The site on this target, an Immunity protein 40 domain-containing protein from Gammaproteobacteria, poses a mixed chemical problem. Aromatic and aliphatic side chains lie among lysines, acidic residues and exposed backbone, so a binder has to cover nonpolar surface while accommodating the polar groups beside it. The binder here is a nanobody (VHH) of 115 residues.

Target sequence: MNNLLELYARCGKTLLDIGINEAALPISKIDEAINLFKKNNLLILGGDVYKKGSEGGFEFIYASWSYDSNDIQESILVARDYLEKFKEQDFYVVFVIKLLNHK

Starting nanobody: QVQLQESGGGLVQAGGSLRLSCAASGSISSNDIVTWYRQAPGKQREWVATMFNDGFINYASSVEGRFTLSRDNAKNTVYLQMNSLKPEDTAVYYCNLEQRRKQYWGQGTQVTVSS

Modelled complex:
């Protein structure tokens, strides 16, 4: 089975109530997610970060990053470097990923 | 569009203090994310501290308890108070402003901590 799909089923949150047709993962699960992206030969093109408010809804914080090349290992380093600042709160991440043809 | 200028670096003895400033050419709002990074010669850039749009501040474990991030939006300025400085804090310190999904960088200010 694809452990990535299981992670999203278990930990993912829909952003439909703020008009975004994407699934977000809690910041506490990004290391697991990134390992699974690497295992599945997925390039991380960037992402967006959201905060879950006290009312249970999601809030825009206008935080995002991008990676403009084709190196999976480098894309992981860029993502980890950007996301390090969002530790220890109710932050959620929408990843933008791409499958590379040659793995 | 936004220009950032760091200042306040210099040479200081171990155990001393410095206050870094980051002045922005445009308005800083409560919605902006402000980050300090540092880079020592031959090393990768290291995250130091970030203030989020709700005023919450995260610190890297290596500086927590010694450094304090603050800002004055009326002056369009961000401050990094650095206390109990160690030689390992020697680096060029960079201010980063994230405003509406765009990032702006200062040119850096040198901090040198002698033993």
């Amino acid at each position: 089975m694809n452990n990535l799909l299981e992670l999203y089923a278990r930990c993912g949150k829909t952003l439909l109530d703020i008009g975004i047709n994407e699934a977000a993962l809690p910041i506490s699960k990004i290391d697991e997610a990134i390992n699974l992206f690497k295992k599945n030969n997925l390039l991380i093109l960037g992402g967006d970060v959201y905060k879950k408010g006290s009312e249970g809804g999601f809030e825009f914080i206008y935080a995002s990053w991008s990676y403009d090349s084709n190196d999976i290992q480098e894309s992981i380093l860029v993502a980890r470097d950007y996301l390090e600042k969002f530790k220890e709160q109710d932050f959620y991440v929408v990843f933008v990923i791409k499958l590379l043809n040659h793995k | 569009q936004v220009q950032l200028q760091e200042s306040g670096g210099g040479l200081v003895q171990a155990g001393g203090s410095l206050r870094l400033s980051c002045a922005a050419s445009g308005s800083i709002s409560s919605n902006d994310i402000v980050t300090w990074y540092r880079q020592a010669p031959g090393k990768q850039r290291e995250w130091v501290a970030t203030m989020f749009n709700d005023g919450f501040i995260n610190y890297a474990s290596s500086v927590e308890g010694r450094f304090t991030l603050s800002r004055d939006n009326a002056k369009n300025t961000v401050y990094l108070q650095m206390n109990s400085l160690k030689p390992e804090d020697t680096a060029v310190y960079y201010c980063n402003l994230e405003q509406r999904r765009k990032q702006y960088w200062g040119q850096g200010t040198q901090v040198t901590v002698s033993s």

All structures and binding effects described here are computed predictions, not laboratory measurements. Numbering is sequential along each chain and follows no antibody scheme. Each trial makes one or more substitutions in the parent, meaning the best nanobody design so far.

## Trial 1: position 33

With I to V at position 33, in CDR1, predicted binding deteriorates sharply. The isoleucine only grazes target I61 and A63, yet the valine variant cannot be placed reliably on the target. Such light contacts do not explain so large a cost for one methylene group.

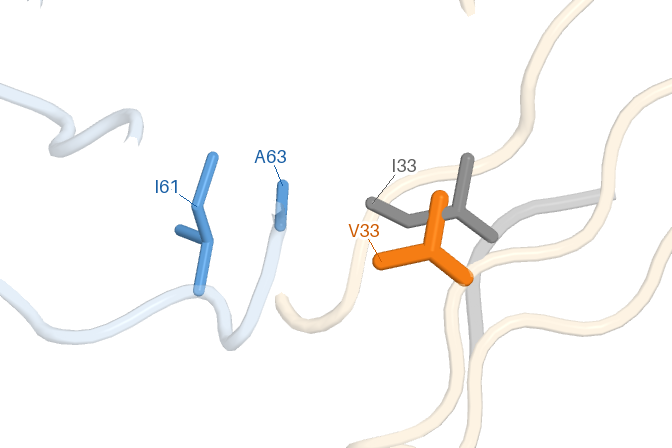
I to V at position 33 near target I61 and A63, with the old side chain gray, the new one orange and target residues blue. Throughout, dashed lines are the polar contacts of just the one model drawn; the description keeps to bonds found in a majority of the models.

## Trial 2: position 52

The variant with F to H at position 52, in CDR2, is modelled as a weaker binder than its parent. Phenylalanine rests against target K85, F86 and F91. Histidine keeps both aromatic neighbours and hydrogen bonds to the K85 backbone, while binder Q103 reaches target Y82. However, binder W47 and N58 lose their contacts with target K87. A polar ring may suit this largely nonpolar patch poorly.

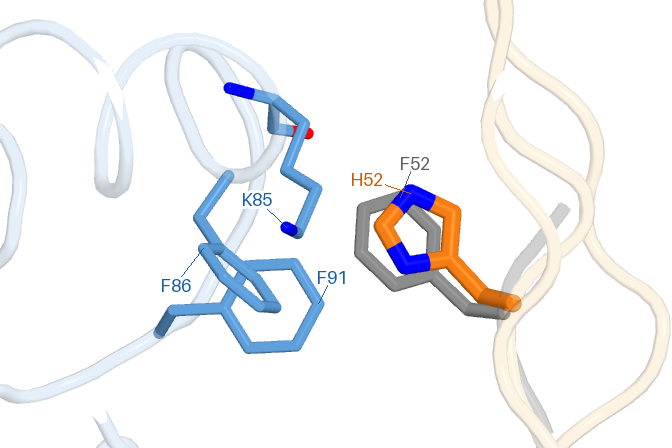
F to H at position 52, with target K85, F86 and F91.

## Trial 3: position 52

For F to Y at position 52, predicted affinity declines steeply from the parent. The packing against target K85, F86 and F91 gives way to an uncertain binding mode. Tyrosine adds only a hydroxyl, which may be too polar or too bulky here.

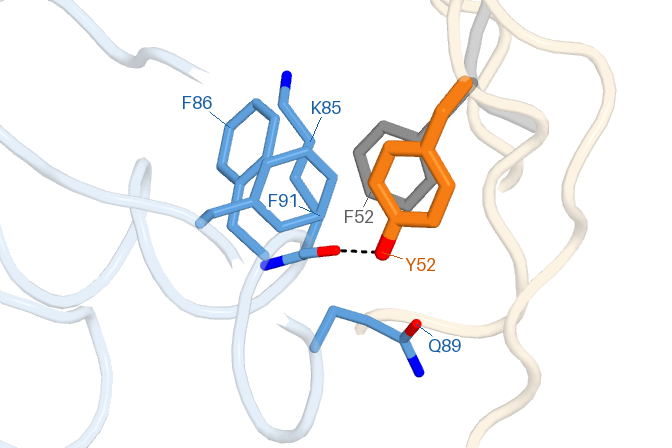
F to Y at position 52, with target K85, F86, Q89 and F91.

## Trial 4: positions 52 and 53

Versus the parent, the variant with F to L at position 52 and N to P at position 53 is predicted to be the stronger binder, and it becomes the new parent. Leucine retains target F86 and F91 but leaves K85, and proline lies against target I61 as asparagine does. Binder N58 gains packing and a hydrogen bond with target Q89, and binder R101 meets target F60. Leucine may fit the aromatic patch better, and proline may stiffen CDR2, but their contributions cannot be separated.

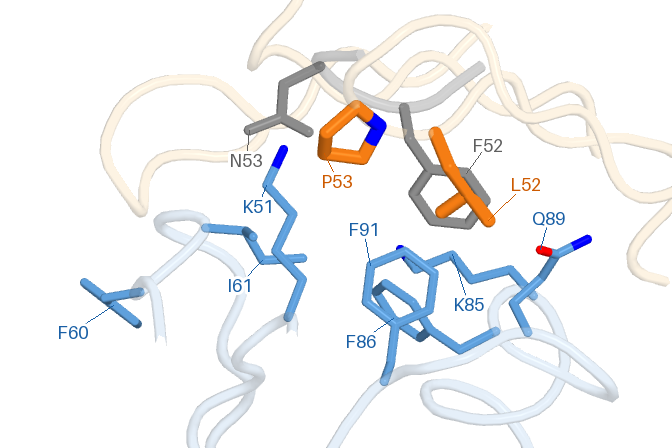
F to L at position 52 and N to P at position 53, with target residues including I61, K85, F86 and F91.

## Trial 5: position 54

With D to E at position 54, in CDR2, binding is expected to persist about unchanged, and the parent stays. Both acids form a salt bridge with target K51. The longer glutamate also packs against that lysine, without evident benefit.

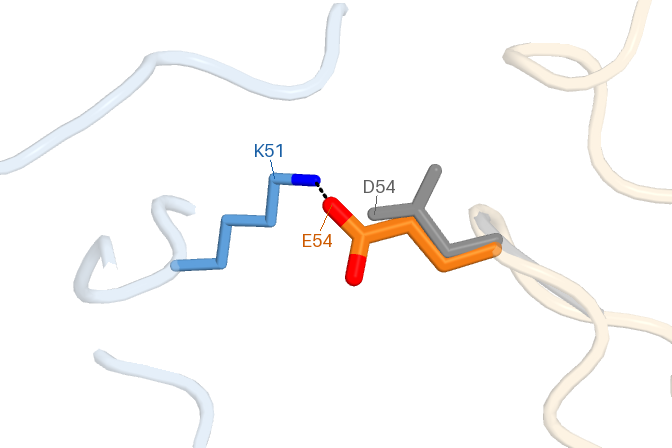
D to E at position 54, with target K51.

## Trial 6: position 59

The variant with Y to S at position 59, in CDR2, is modelled as neither clearly stronger nor weaker, and is not kept. The backbone hydrogen bond to target K87 fades to a marginal contact, and binder N58 loses its hold on target Q89. These interactions appear dispensable.

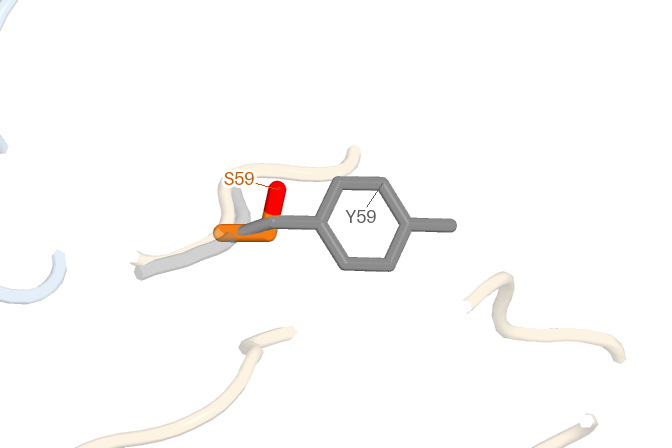
Y to S at position 59, with no target residue close enough to be drawn.

## Trial 7: positions 59 and 100

For Y to P at position 59 with R to Y at position 100, predicted affinity shows no real departure from the parent, which is retained. Proline lacks an amide hydrogen, and the backbone bond to target K87 disappears. In CDR3, tyrosine covers target F60 and Y62, where arginine only brushes Y62. Binder N31 also meets target Y62, but binder E98 leaves target A63, and binder R101 loses target F60 and its backbone bond to Y62. The gains and losses may cancel.

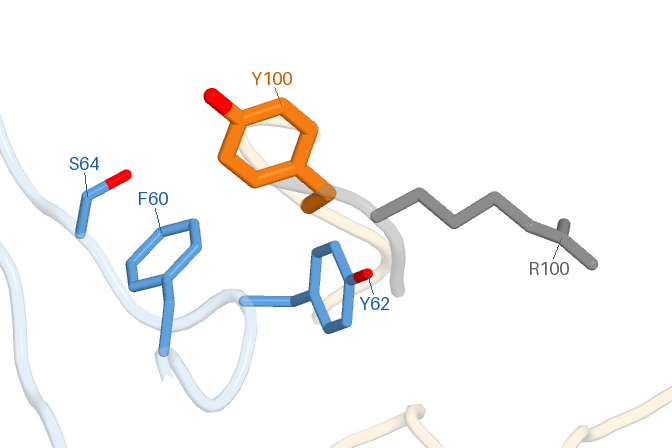
R to Y at position 100, with target F60, Y62 and S64.

## Trial 8: positions 54 and 56

Versus the parent, the variant with D to E at position 54 and F to T at position 56 is predicted to bind about equally well, and neither substitution is kept. The salt bridge with target K51 dwindles to a light touch, and binder Y59 loses its backbone bond to target K87. Both residues at position 56 only skim target Q89, so the ring seems to contribute little.

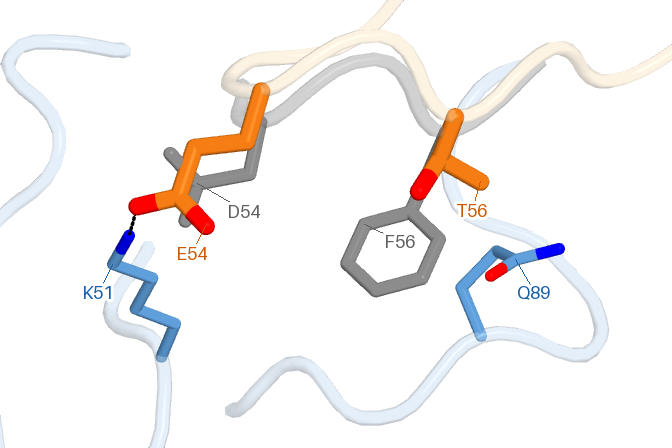
D to E at position 54 and F to T at position 56, with target K51 and Q89.

## Trial 9: position 54

With D to Q at position 54, predicted binding deteriorates. The neutral amide cannot form aspartate's salt bridge and scarcely reaches target K51. Since glutamate is tolerated in trial 8 with similarly faint contact, negative charge near this lysine may matter more than a fixed pairing.

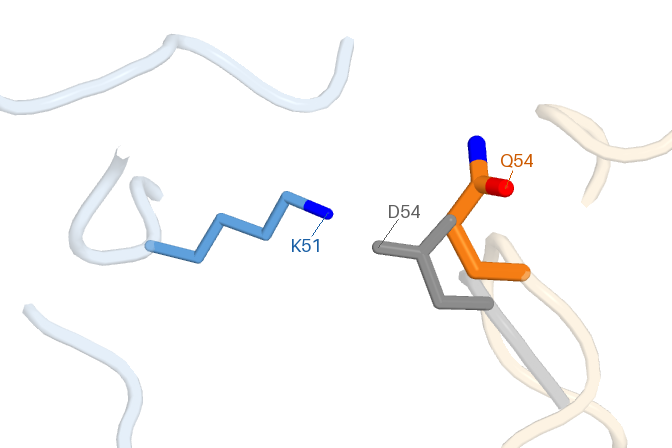
D to Q at position 54, with target K51.

## Trial 10: position 101

The variant with R to Y at position 101, in CDR3, is modelled as the stronger binder and becomes the parent, carrying L52 and P53 with it. Arginine lies against target F60 and Y62. Tyrosine gives up F60 and spreads over target Y62, A63 and S64, preserving the backbone-to-backbone hydrogen bond with Y62. A flat, rigid ring plausibly covers this loop-to-strand segment better than a flexible, charged chain.

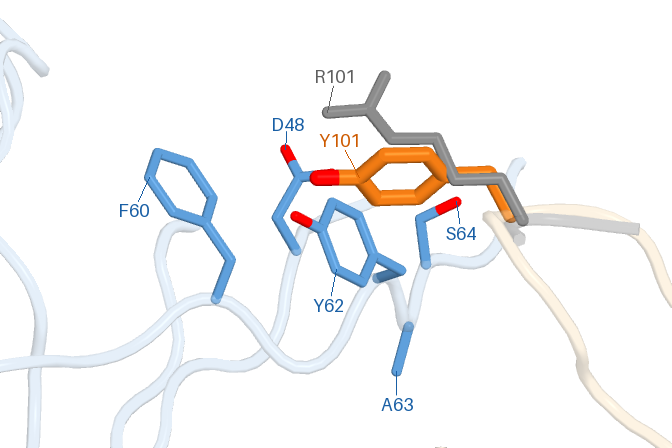
R to Y at position 101, with target D48, F60, Y62, A63 and S64.

## Trial 11: positions 52 and 101

For L to R at position 52 with Y to S at position 101, predicted affinity falls far below that of the parent. No dependable model of the complex emerges. Arginine would bring charge to target F86 and F91, and serine would remove the ring covering target Y62 to S64. Either change, or both, could be responsible.

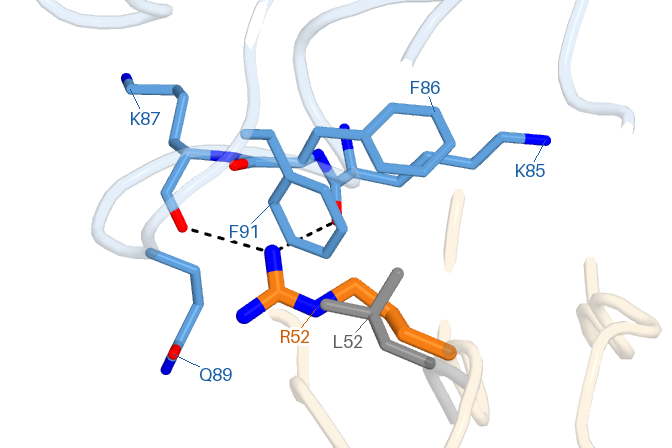
L to R at position 52, with target K85, F86, K87, Q89 and F91.

## Trial 12: position 33

Versus the parent, the variant with I to P at position 33 is predicted to be a much weaker binder. In this parent, isoleucine packs against target F86, whereas proline only grazes target I61 and A63. Binder E98 loses its hydrogen bond to the target S64 backbone. Binder Y101 gains target F60 but loses A63 and the backbone bond to Y62. Together with the valine result, this suggests that isoleucine helps hold the neighbouring CDR3 in place.

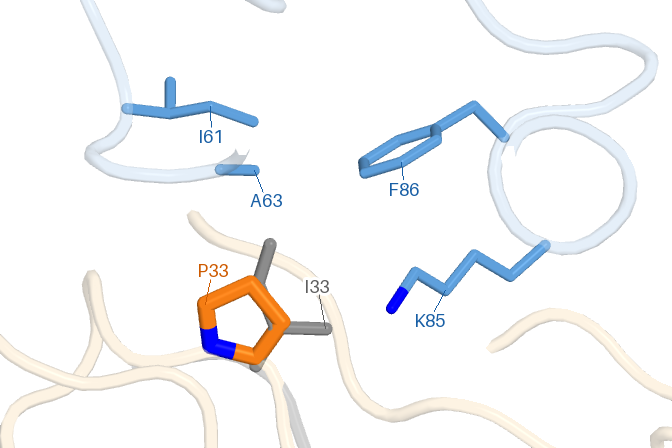
I to P at position 33, with target I61, A63, K85 and F86.

## Trial 13: position 52

With L to Y at position 52, binding is expected to deteriorate. Like histidine earlier, tyrosine keeps target F86 and F91 and bonds to the K85 backbone, while binder Q103 meets target Y82. Meanwhile, binder W47 loses target K87, and binder T50 and N58 lose their contacts with target K85. Satisfying a polar group here seems to disturb the surrounding interface.

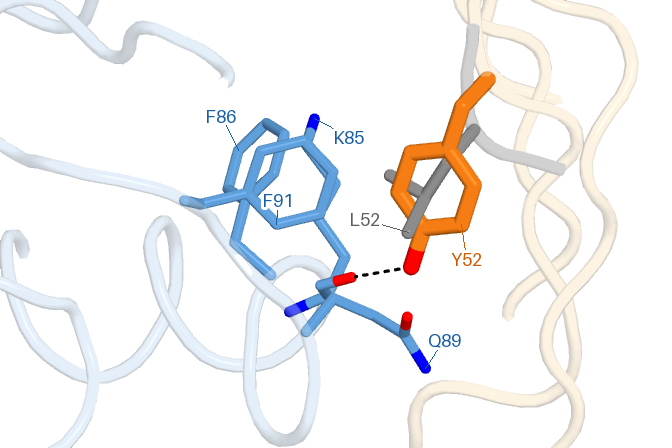
L to Y at position 52, with target K85, F86, Q89 and F91.

## Trial 14: position 98

The variant with E to I at position 98, in CDR3, is modelled as by far the weaker binder. Glutamate forms a salt bridge with target K85, hydrogen bonds to target Y82 and the S64 backbone, and packs against A63 and Y82. The isoleucine side chain can supply none of the polar links, which probably explains why the variant finds no well-defined position on the target.

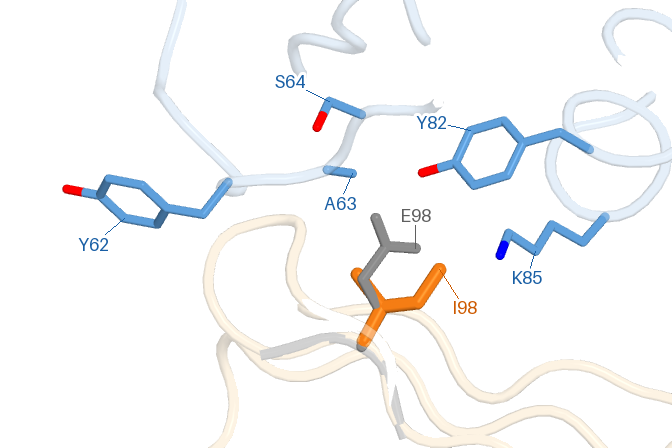
E to I at position 98, laid onto the parent's pose, with target Y62, A63, S64, Y82 and K85.

## Trial 15: position 98

For E to F at position 98, predicted affinity shows a large decline from the parent. The bound arrangement is again uncertain. Phenylalanine offers more surface for packing, but this apparently cannot replace the carboxylate's links to target S64, Y82 and K85.

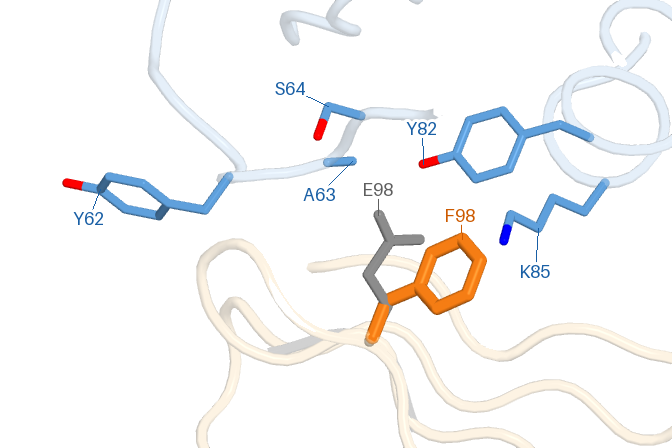
E to F at position 98, laid onto the parent's pose, with target Y62, A63, S64, Y82 and K85.

## Trial 16: positions 56 and 98

Versus the parent, the variant with F to L at position 56 and E to Y at position 98 is predicted to bind far more weakly. It has no reliable placement on the target. Binder F56 hardly touches target Q89, so loss of the glutamate's network is the likelier cause, given trials 14 and 15, although the leucine is not tested alone.

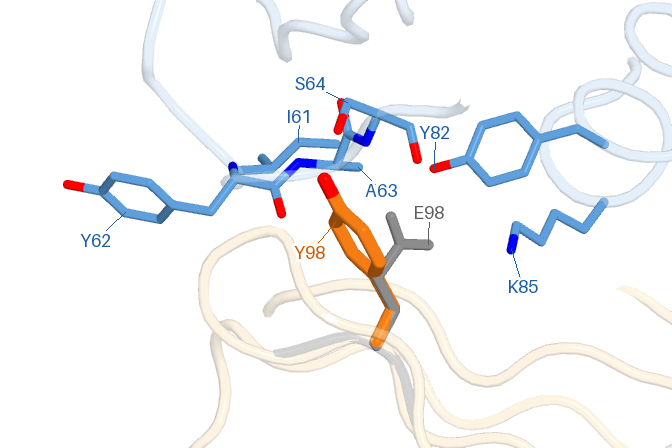
E to Y at position 98, laid onto the parent's pose, with target residues including S64, Y82 and K85.

## Trial 17: position 56

With F to K at position 56, predicted binding improves, and the substitution is kept. Where phenylalanine only skims target Q89, lysine lies against both Q89 and F91, and binder P53 also reaches target F91. No salt bridge appears for the lysine, so the benefit may come from its long, flexible chain settling along the edge of the aromatic patch.

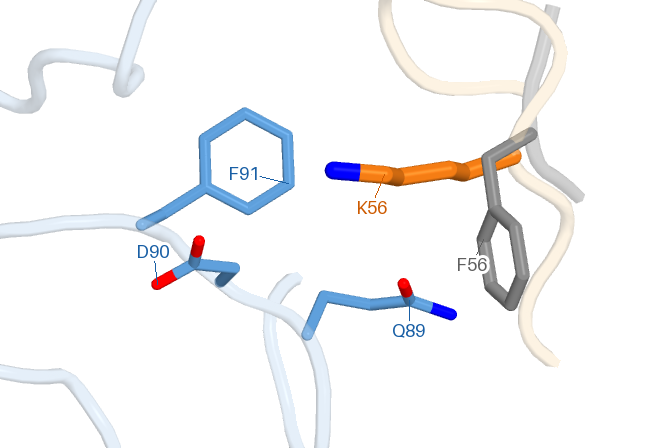
F to K at position 56, with target Q89, D90 and F91.

## What the predictions favor

The best design combines F to L at position 52, N to P at position 53, F to K at position 56 and R to Y at position 101. It is predicted to bind far better than the starting nanobody, and its interface is modelled with confidence.

Final nanobody: QVQLQESGGGLVQAGGSLRLSCAASGSISSNDIVTWYRQAPGKQREWVATMLPDGKINYASSVEGRFTLSRDNAKNTVYLQMNSLKPEDTAVYYCNLEQRYKQYWGQGTQVTVSS

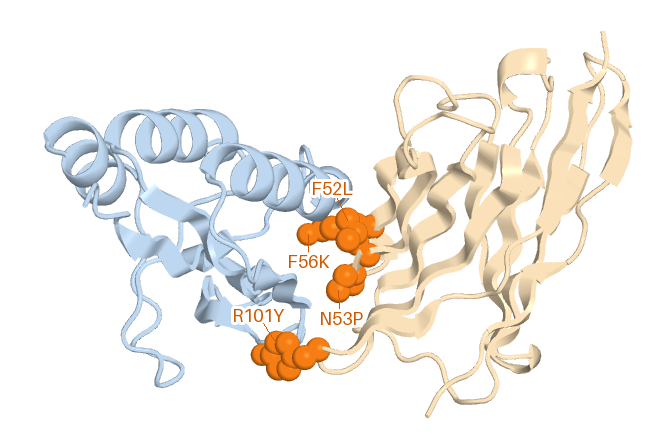
The whole final complex, with the target pale blue, the binder pale orange and side chains that differ from the start as orange spheres.

The predictions favor a polar anchor flanked by close packing. In CDR3, glutamate at position 98 ties together target S64, Y82 and K85, while tyrosine at position 101 covers target Y62 to S64 and keeps a backbone hydrogen bond. In CDR1, isoleucine is preferred at position 33, against target K85 and F86.

In CDR2, the models favor leucine at position 52 paired with proline at 53 over target I61, F86 and F91, with lysine at 56 alongside and either acid at 54 near target K51. Binder W47, T50 and N58 contact the target stretch from E84 to Q89, but their own preferences are untested. Positions 59 and 100 tolerate the substitutions tried.

The predictions disfavor nonpolar or aromatic residues at position 98, valine or proline at 33, a neutral amide at 54, and polar side chains at 52, even those that add a hydrogen bond to the target.